# Mutating a nanobody against a DUF6968 protein

The target was a DUF6968 domain-containing protein from Acetobacteraceae.

Target sequence: MIATRVYEVDGRPELRVAIEQPIMEENGNWFCGYEIQGPKTSIKGSFGGADALQALILAIYAIRLKLELSDEYLEGRLSLDGAKDHLDLPDPALHPHHPANVEHFRRHAPEA

Starting nanobody, numbered sequentially along the chain: EVQLVESGGGLVQAGGSLRLSCVASGIDVSTALLAWYRQPPGNERDWVATILYGLKAYADSVKGRFTVSRDNAKNTLYLQMNSLEPEDTATYYCWDFPSDIWGQGTLVTVSS

Here is the predicted structure of the unmutated complex.
């Protein structure tokens, strides 16, 4: 694991997220493993990418998306340093290419 | 309930092109983390491409030849496959990361 974080569940440090070192497999694809382990959540997975950084970014988004669907989160029991109003992870919904933002970037994109 | 239905597979000669479709229901393709995988005959399922908003990732073996895209109005994910090689012969699956639901697959056969 190259990065870890612990969220509180009902104020106790019981939900752990972790990211593994990105690795290149024999087929030339990069994969980044991740884990989420909590009282009601046990997830282990990986995401591929064209390079180590892309795989890592997708793994971080995967953690965020899975946390938003976890029972601990949906039951309002998850917090980070006592705060329940954010996960302190990148939000893919704020990406410039989110559907709400795509028309803005199309109108301002350089033309050849 | 999440459902994914792949189509567009078939027999094509090397150097040819195909476009695969994955029609989704129960999710919004515009905001979903979706991927294409393929399973060559007698082999394990391999990652091909991933899409999340404007982020697109490709396996090294298909980079430059395959393009993942979506049509939000039709709630459909696409895989455009160009310059097909016999090694691309596989059953192709679409996958919805949040739900962990797979489609039934569509067979692509690339002949020499």

Every structure and outcome here was predicted by a model, not measured in an experiment.

## A32S, G54R and K56Q

These substitutions greatly enhanced predicted affinity, and the mutant became the running best. The binder's G54 had only grazed target H97, whereas arginine reached both H95 and H97, suggesting that a side chain here adds useful contact with the histidine rings. Binder Q56 kept a backbone hydrogen bond to target Q54, and position 32 made no steady contact either way. Elsewhere, binder L52 gained target L65, while binder Y53 lost target H98. No single mutation could be credited.

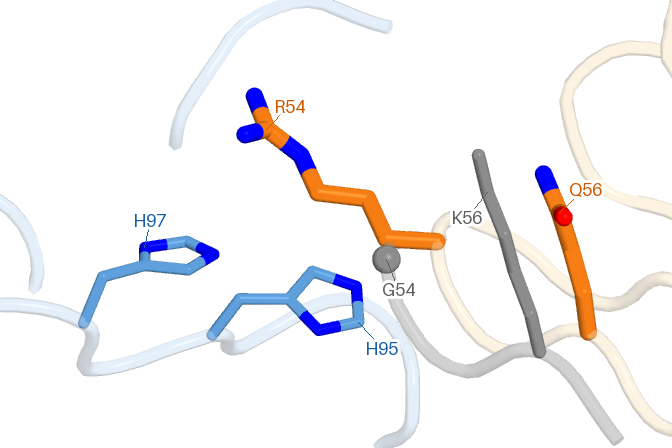
G54R and K56Q near target H95 and H97, with old side chains in gray, new ones in orange and target residues in blue. Here and below, any dashes link polar atoms that lie close in one sampled model; the text counts only contacts that most of the models share.

## L52A, F97Q and P98V

Predicted affinity for this variant fell far below the running best, and no reliable binding arrangement emerged. Binder L52 had rested against target Y61, L65 and P92, while binder F97 sat among target Y34, F47, A62, L65 and K66. Shrinking one and making the other polar probably weakened both largely hydrophobic patches.

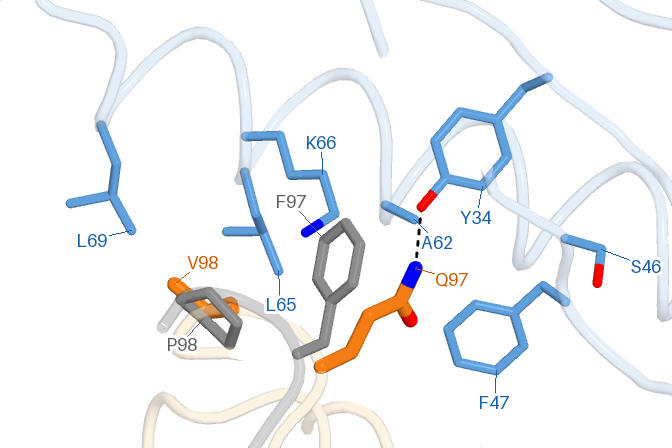
F97Q and P98V near target Y34, F47, A62, L65, K66 and L69.

## L52K, L55T and F97M

In this mutant, modelled binding was sharply diminished, with no convincing complex. The binder's two leucines had shared target Y61, and L55 also touched target L58. A charged lysine and a short, polar threonine likely suited that surface poorly, and methionine lacked the ring of binder F97.

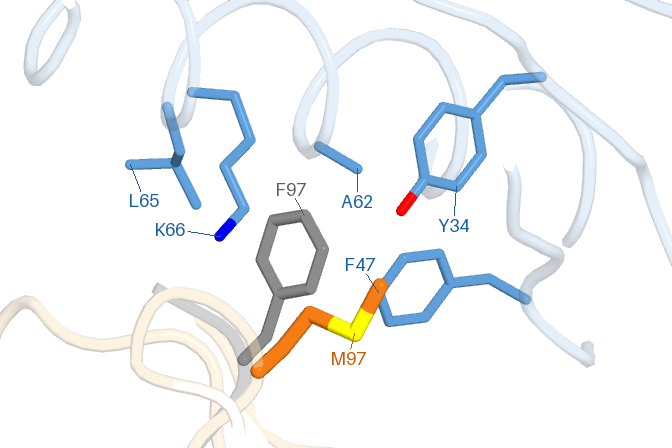
F97M, overlaid on the earlier design's pose, near target Y34, F47, A62, L65 and K66.

## Y53W, L55V and F97Y

These substitutions greatly reduced predicted affinity, and the binder could not be placed reliably. Its Y53 had leaned on target P92 and A93, where tryptophan may have been too bulky. Valine may have fallen short of target L58 and Y61. The effect of the hydroxyl added at binder position 97 could not be separated from those changes.

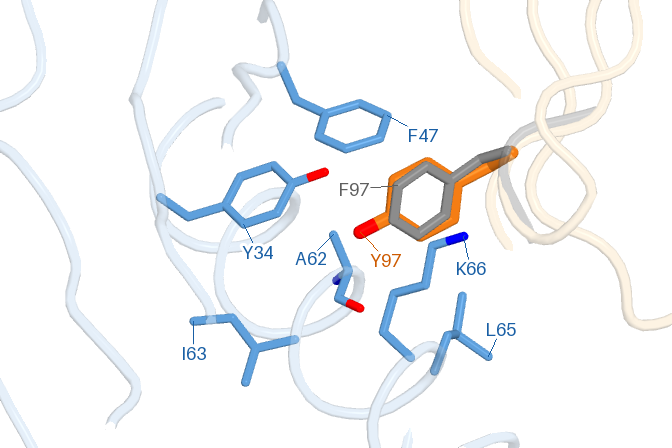
F97Y, overlaid on the earlier design's pose, near target Y34, F47, A62 and K66.

## R54H, F97Y and P98I

Predicted affinity for this variant went up, making it the running best. Binder Y97 stayed in phenylalanine's site and formed hydrogen bonds to target Y34 and the backbone of A62, though it lost contact with L65 and the backbone bond to K66. Binder I98 kept proline's backbone bond to target K66 and added contact with L65, K66 and L69, a helical surface suited to a hydrophobic side chain. Binder H54 retained target H95 but not H97.

F97Y had also appeared in the previous mutant, so the accompanying mutations evidently mattered.

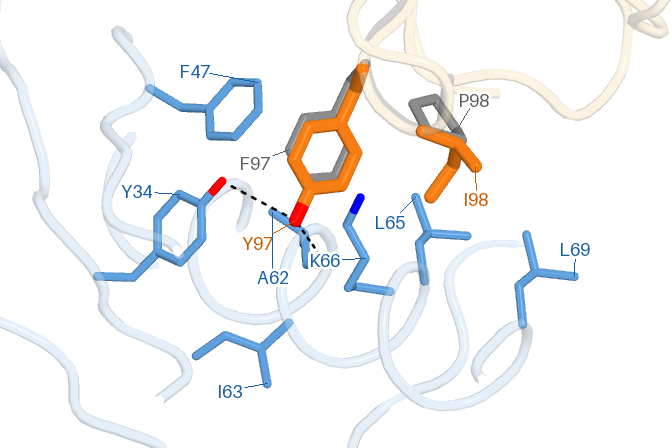
F97Y and P98I near target Y34, F47, A62, L65, K66 and L69.

## L52Y, Q56N and Y97H

This mutant's computed binding was greatly diminished. Binder Y52 kept leucine's partners and even added a hydrogen bond to target R64, while binder N56 preserved the backbone bond to target Q54. Binder H97, however, lost target Y34 and the bond to A62, gaining a backbone bond to K66. Those losses may have outweighed the gains.

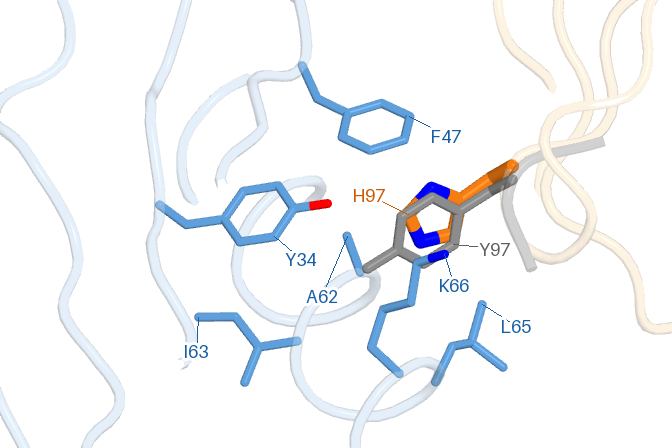
Y97H near target Y34, F47, A62 and K66.

## L52N, Y53K and A59T

These substitutions sharply reduced predicted affinity and left the binder's placement uncertain. Its L52 and Y53 had met around target P92, a nonpolar patch that asparagine and lysine probably covered poorly. Binder A59 had only brushed target N29, so its role was unclear.

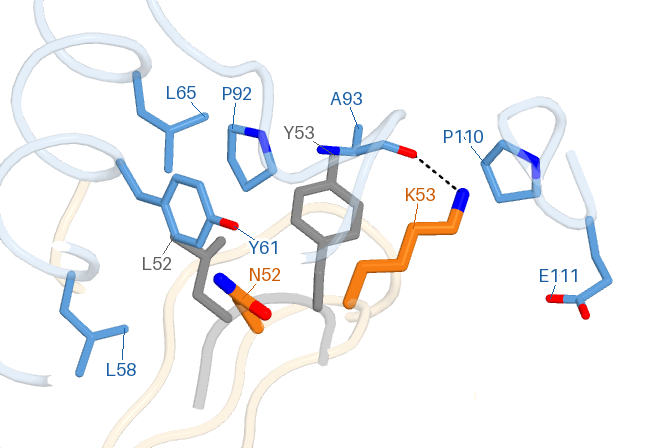
L52N and Y53K near target Y61, L65, P92 and A93.

## Y53L, A59N and I98V

Predicted affinity for this variant went down steeply, with no dependable structure to inspect. The binder lost the ring that had lain against target P92 and A93, and valine offered one carbon fewer to target L65, K66 and L69. Either could have loosened the fit.

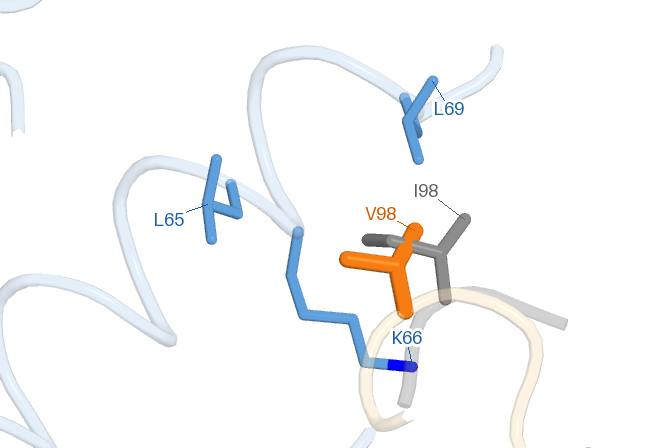
I98V near target L65, K66 and L69.

## L52K, L55I and Y97K

Modelled binding was much diminished in this mutant, which found no clear seat on the target. Lysines replaced the binder residues that had faced target Y61 and L65 on one side and Y34 and F47 on the other. Burying charges there would probably be costly.

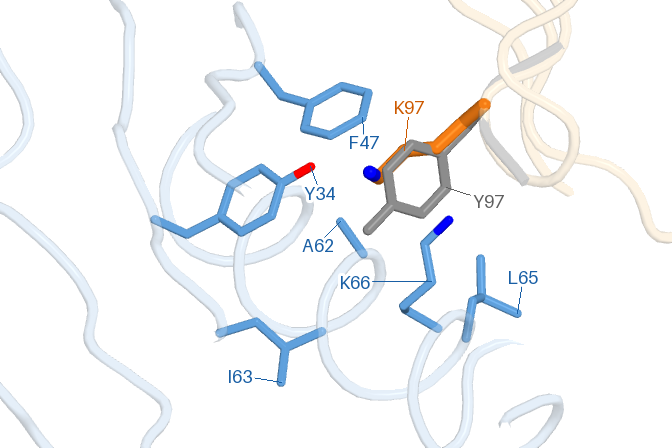
Y97K, overlaid on the earlier design's pose, near target Y34, F47, A62 and K66.

## Y53L, H54G and Y97F

These substitutions greatly reduced predicted affinity. Binder F97 kept tyrosine's neighbors but lost the hydrogen bonds to target Y34 and A62, and glycine gave up target H95. Binder L53 still touched target P92 and A93. Meanwhile, binder T50 and L55 lost target L58, with the latter picking up target H95. The result fit a useful role for the Y97 hydroxyl without isolating it.

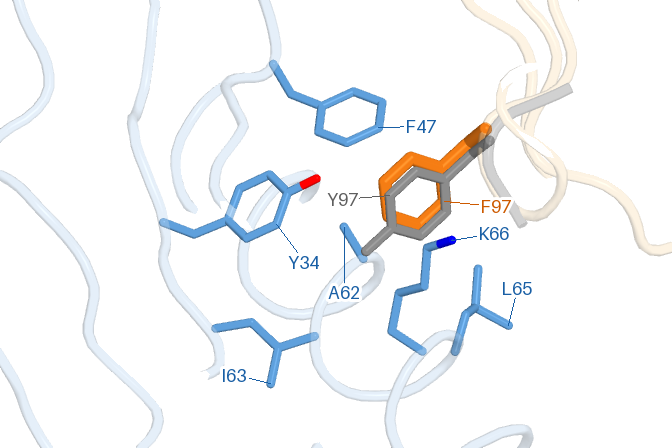
Y97F near target Y34, F47, A62 and K66.

## Y53D, A59I and Y97S

Predicted affinity for this variant dropped sharply, and no trustworthy complex emerged. Small polar residues replaced the binder's tyrosines, probably leaving target P92 and A93, and the site around Y34 and F47, poorly covered. Serine retained a hydroxyl but lacked tyrosine's reach.

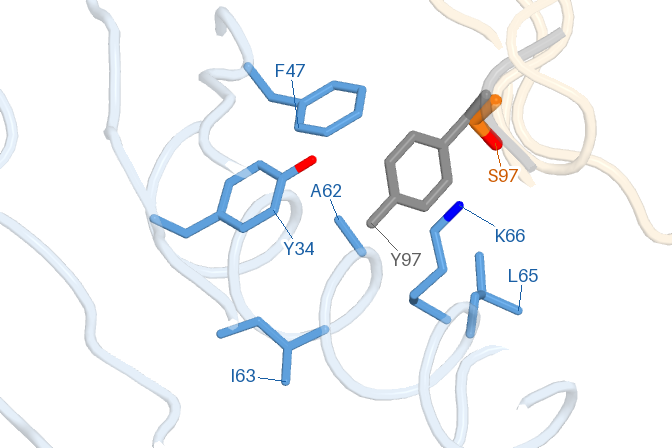
Y97S, overlaid on the earlier design's pose, near target Y34, F47, A62 and K66.

## L33W, A57L and W95F

This mutant's expected binding was greatly diminished, and its orientation was unresolved. Binder L33 and W95 had both touched target F47, and binder A57 had sat against target Q54. The replacements stayed hydrophobic, so their altered sizes and shapes were a plausible cause.

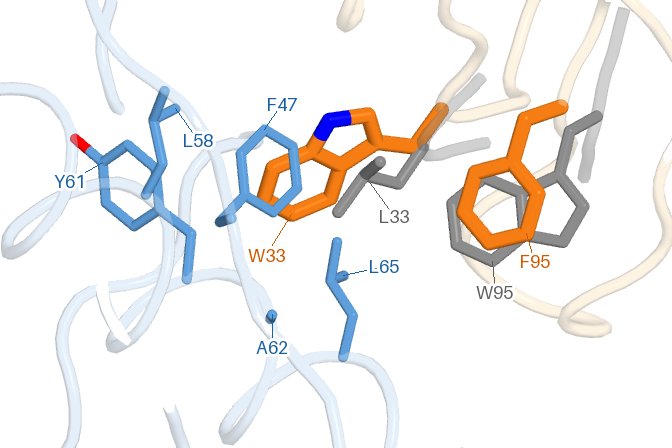
L33W and W95F near target F47 and L65.

## H54R, Q56K and I98L

These substitutions reduced predicted affinity by a large margin. Binder R54 only skimmed target H95 and H97, where histidine had rested on H95. Binder K56 and L98 kept their predecessors' contacts. Such small differences did not explain the size of the drop, especially as R54 had been part of an earlier running best.

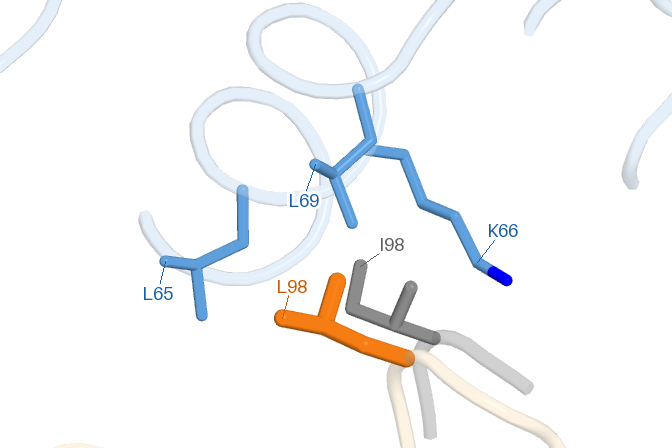
I98L near target L65, K66 and L69.

## T50A, L52M and W95I

Predicted affinity for this variant fell steeply, without a credible binding arrangement. Smaller side chains replaced binder T50, which had touched target L58, and binder W95, which had touched target F47. This may have opened gaps, while flexible methionine may have fitted less snugly than binder L52.

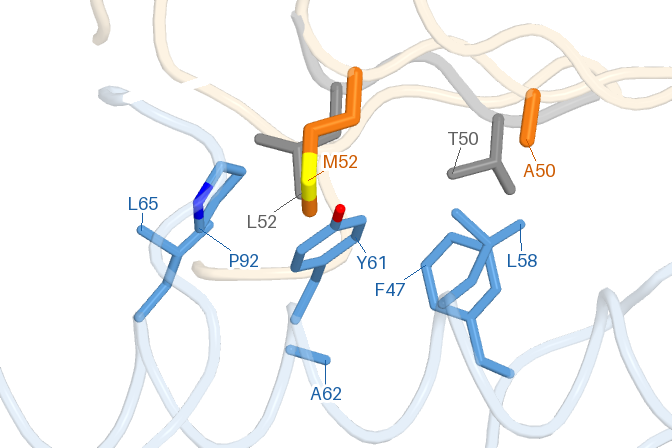
L52M and T50A near target L58, Y61, L65 and P92.

## L52R, L55T and Y97D

Computed binding was severely diminished in this mutant, and its contacts could not be assigned. The binder's leucines beside target Y61 became charged or polar, and aspartate replaced its ring beside target Y34 and F47. All were likely poor matches for these water-avoiding surfaces.

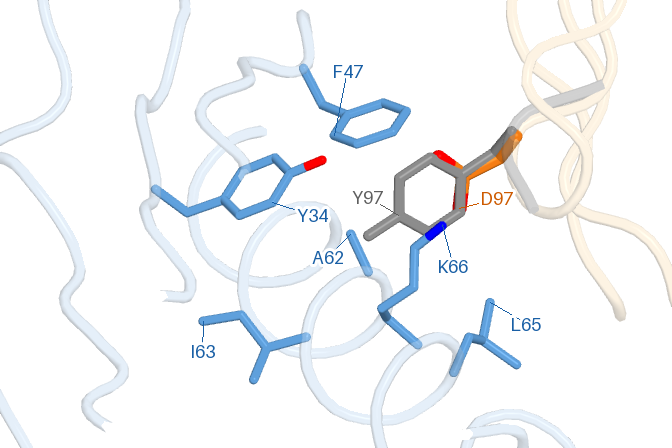
Y97D, overlaid on the earlier design's pose, near target Y34, F47, A62 and K66.

## A57T, Y97F and I98Y

These substitutions greatly reduced predicted affinity and gave no well-defined complex. Phenylalanine lacked the hydroxyl to bond with target Y34 and A62. The larger binder residues T57 and Y98 may also have crowded target Q54 and the helix bearing L65 and L69, respectively.

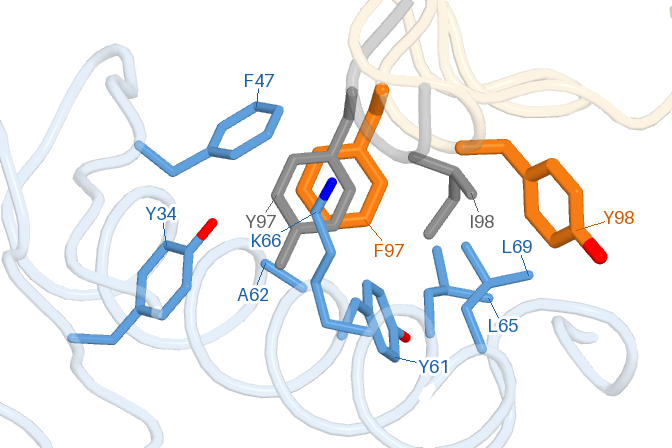
Y97F and I98Y near target Y34, F47, A62, L65, K66 and L69.

## The best design: A32S, G54H, K56Q, F97Y and P98I

The R54H, F97Y and P98I mutant, which inherited A32S and K56Q, finished best overall. It was predicted to bind far better than the start, with moderate confidence in the modelled interface.

Final sequence: EVQLVESGGGLVQAGGSLRLSCVASGIDVSTSLLAWYRQPPGNERDWVATILYHLQAYADSVKGRFTVSRDNAKNTLYLQMNSLEPEDTATYYCWDYISDIWGQGTLVTVSS

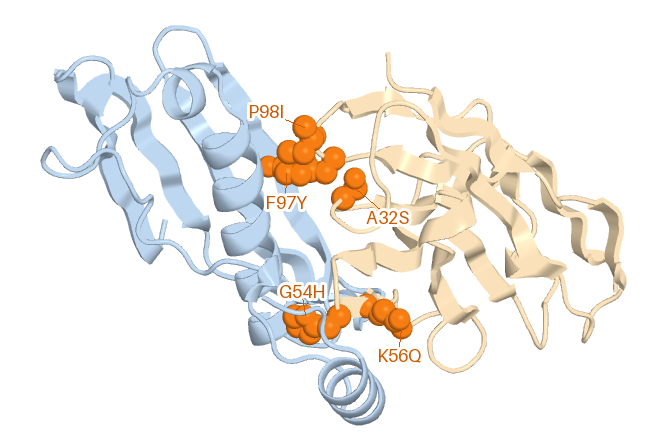
The final complex, with the target in pale blue, the binder in pale orange and side chains that differ from the start as orange spheres.

## What this target wants from a binder

The predictions favored tyrosine at binder position 97, with its ring against target Y34 and F47 and hydrogen bonds to Y34 and the A62 backbone. Beside it, they favored isoleucine at binder position 98, against target L65, K66 and L69.

They also favored keeping the binder's hydrophobic L52, Y53 and L55 over target L58, Y61, L65, P92 and A93, and binder L33 and W95 against target F47. At binder position 54, a side chain reaching target H95 appeared helpful. Binder W47 and D60, never mutated, met the target around N29, while binder Q56 made a backbone bond to target Q54.

The predictions argued against charged or small polar residues on the hydrophobic patches, and even combinations of conservative swaps fared badly. Because mutations always came in groups, each single-position preference remains an inference.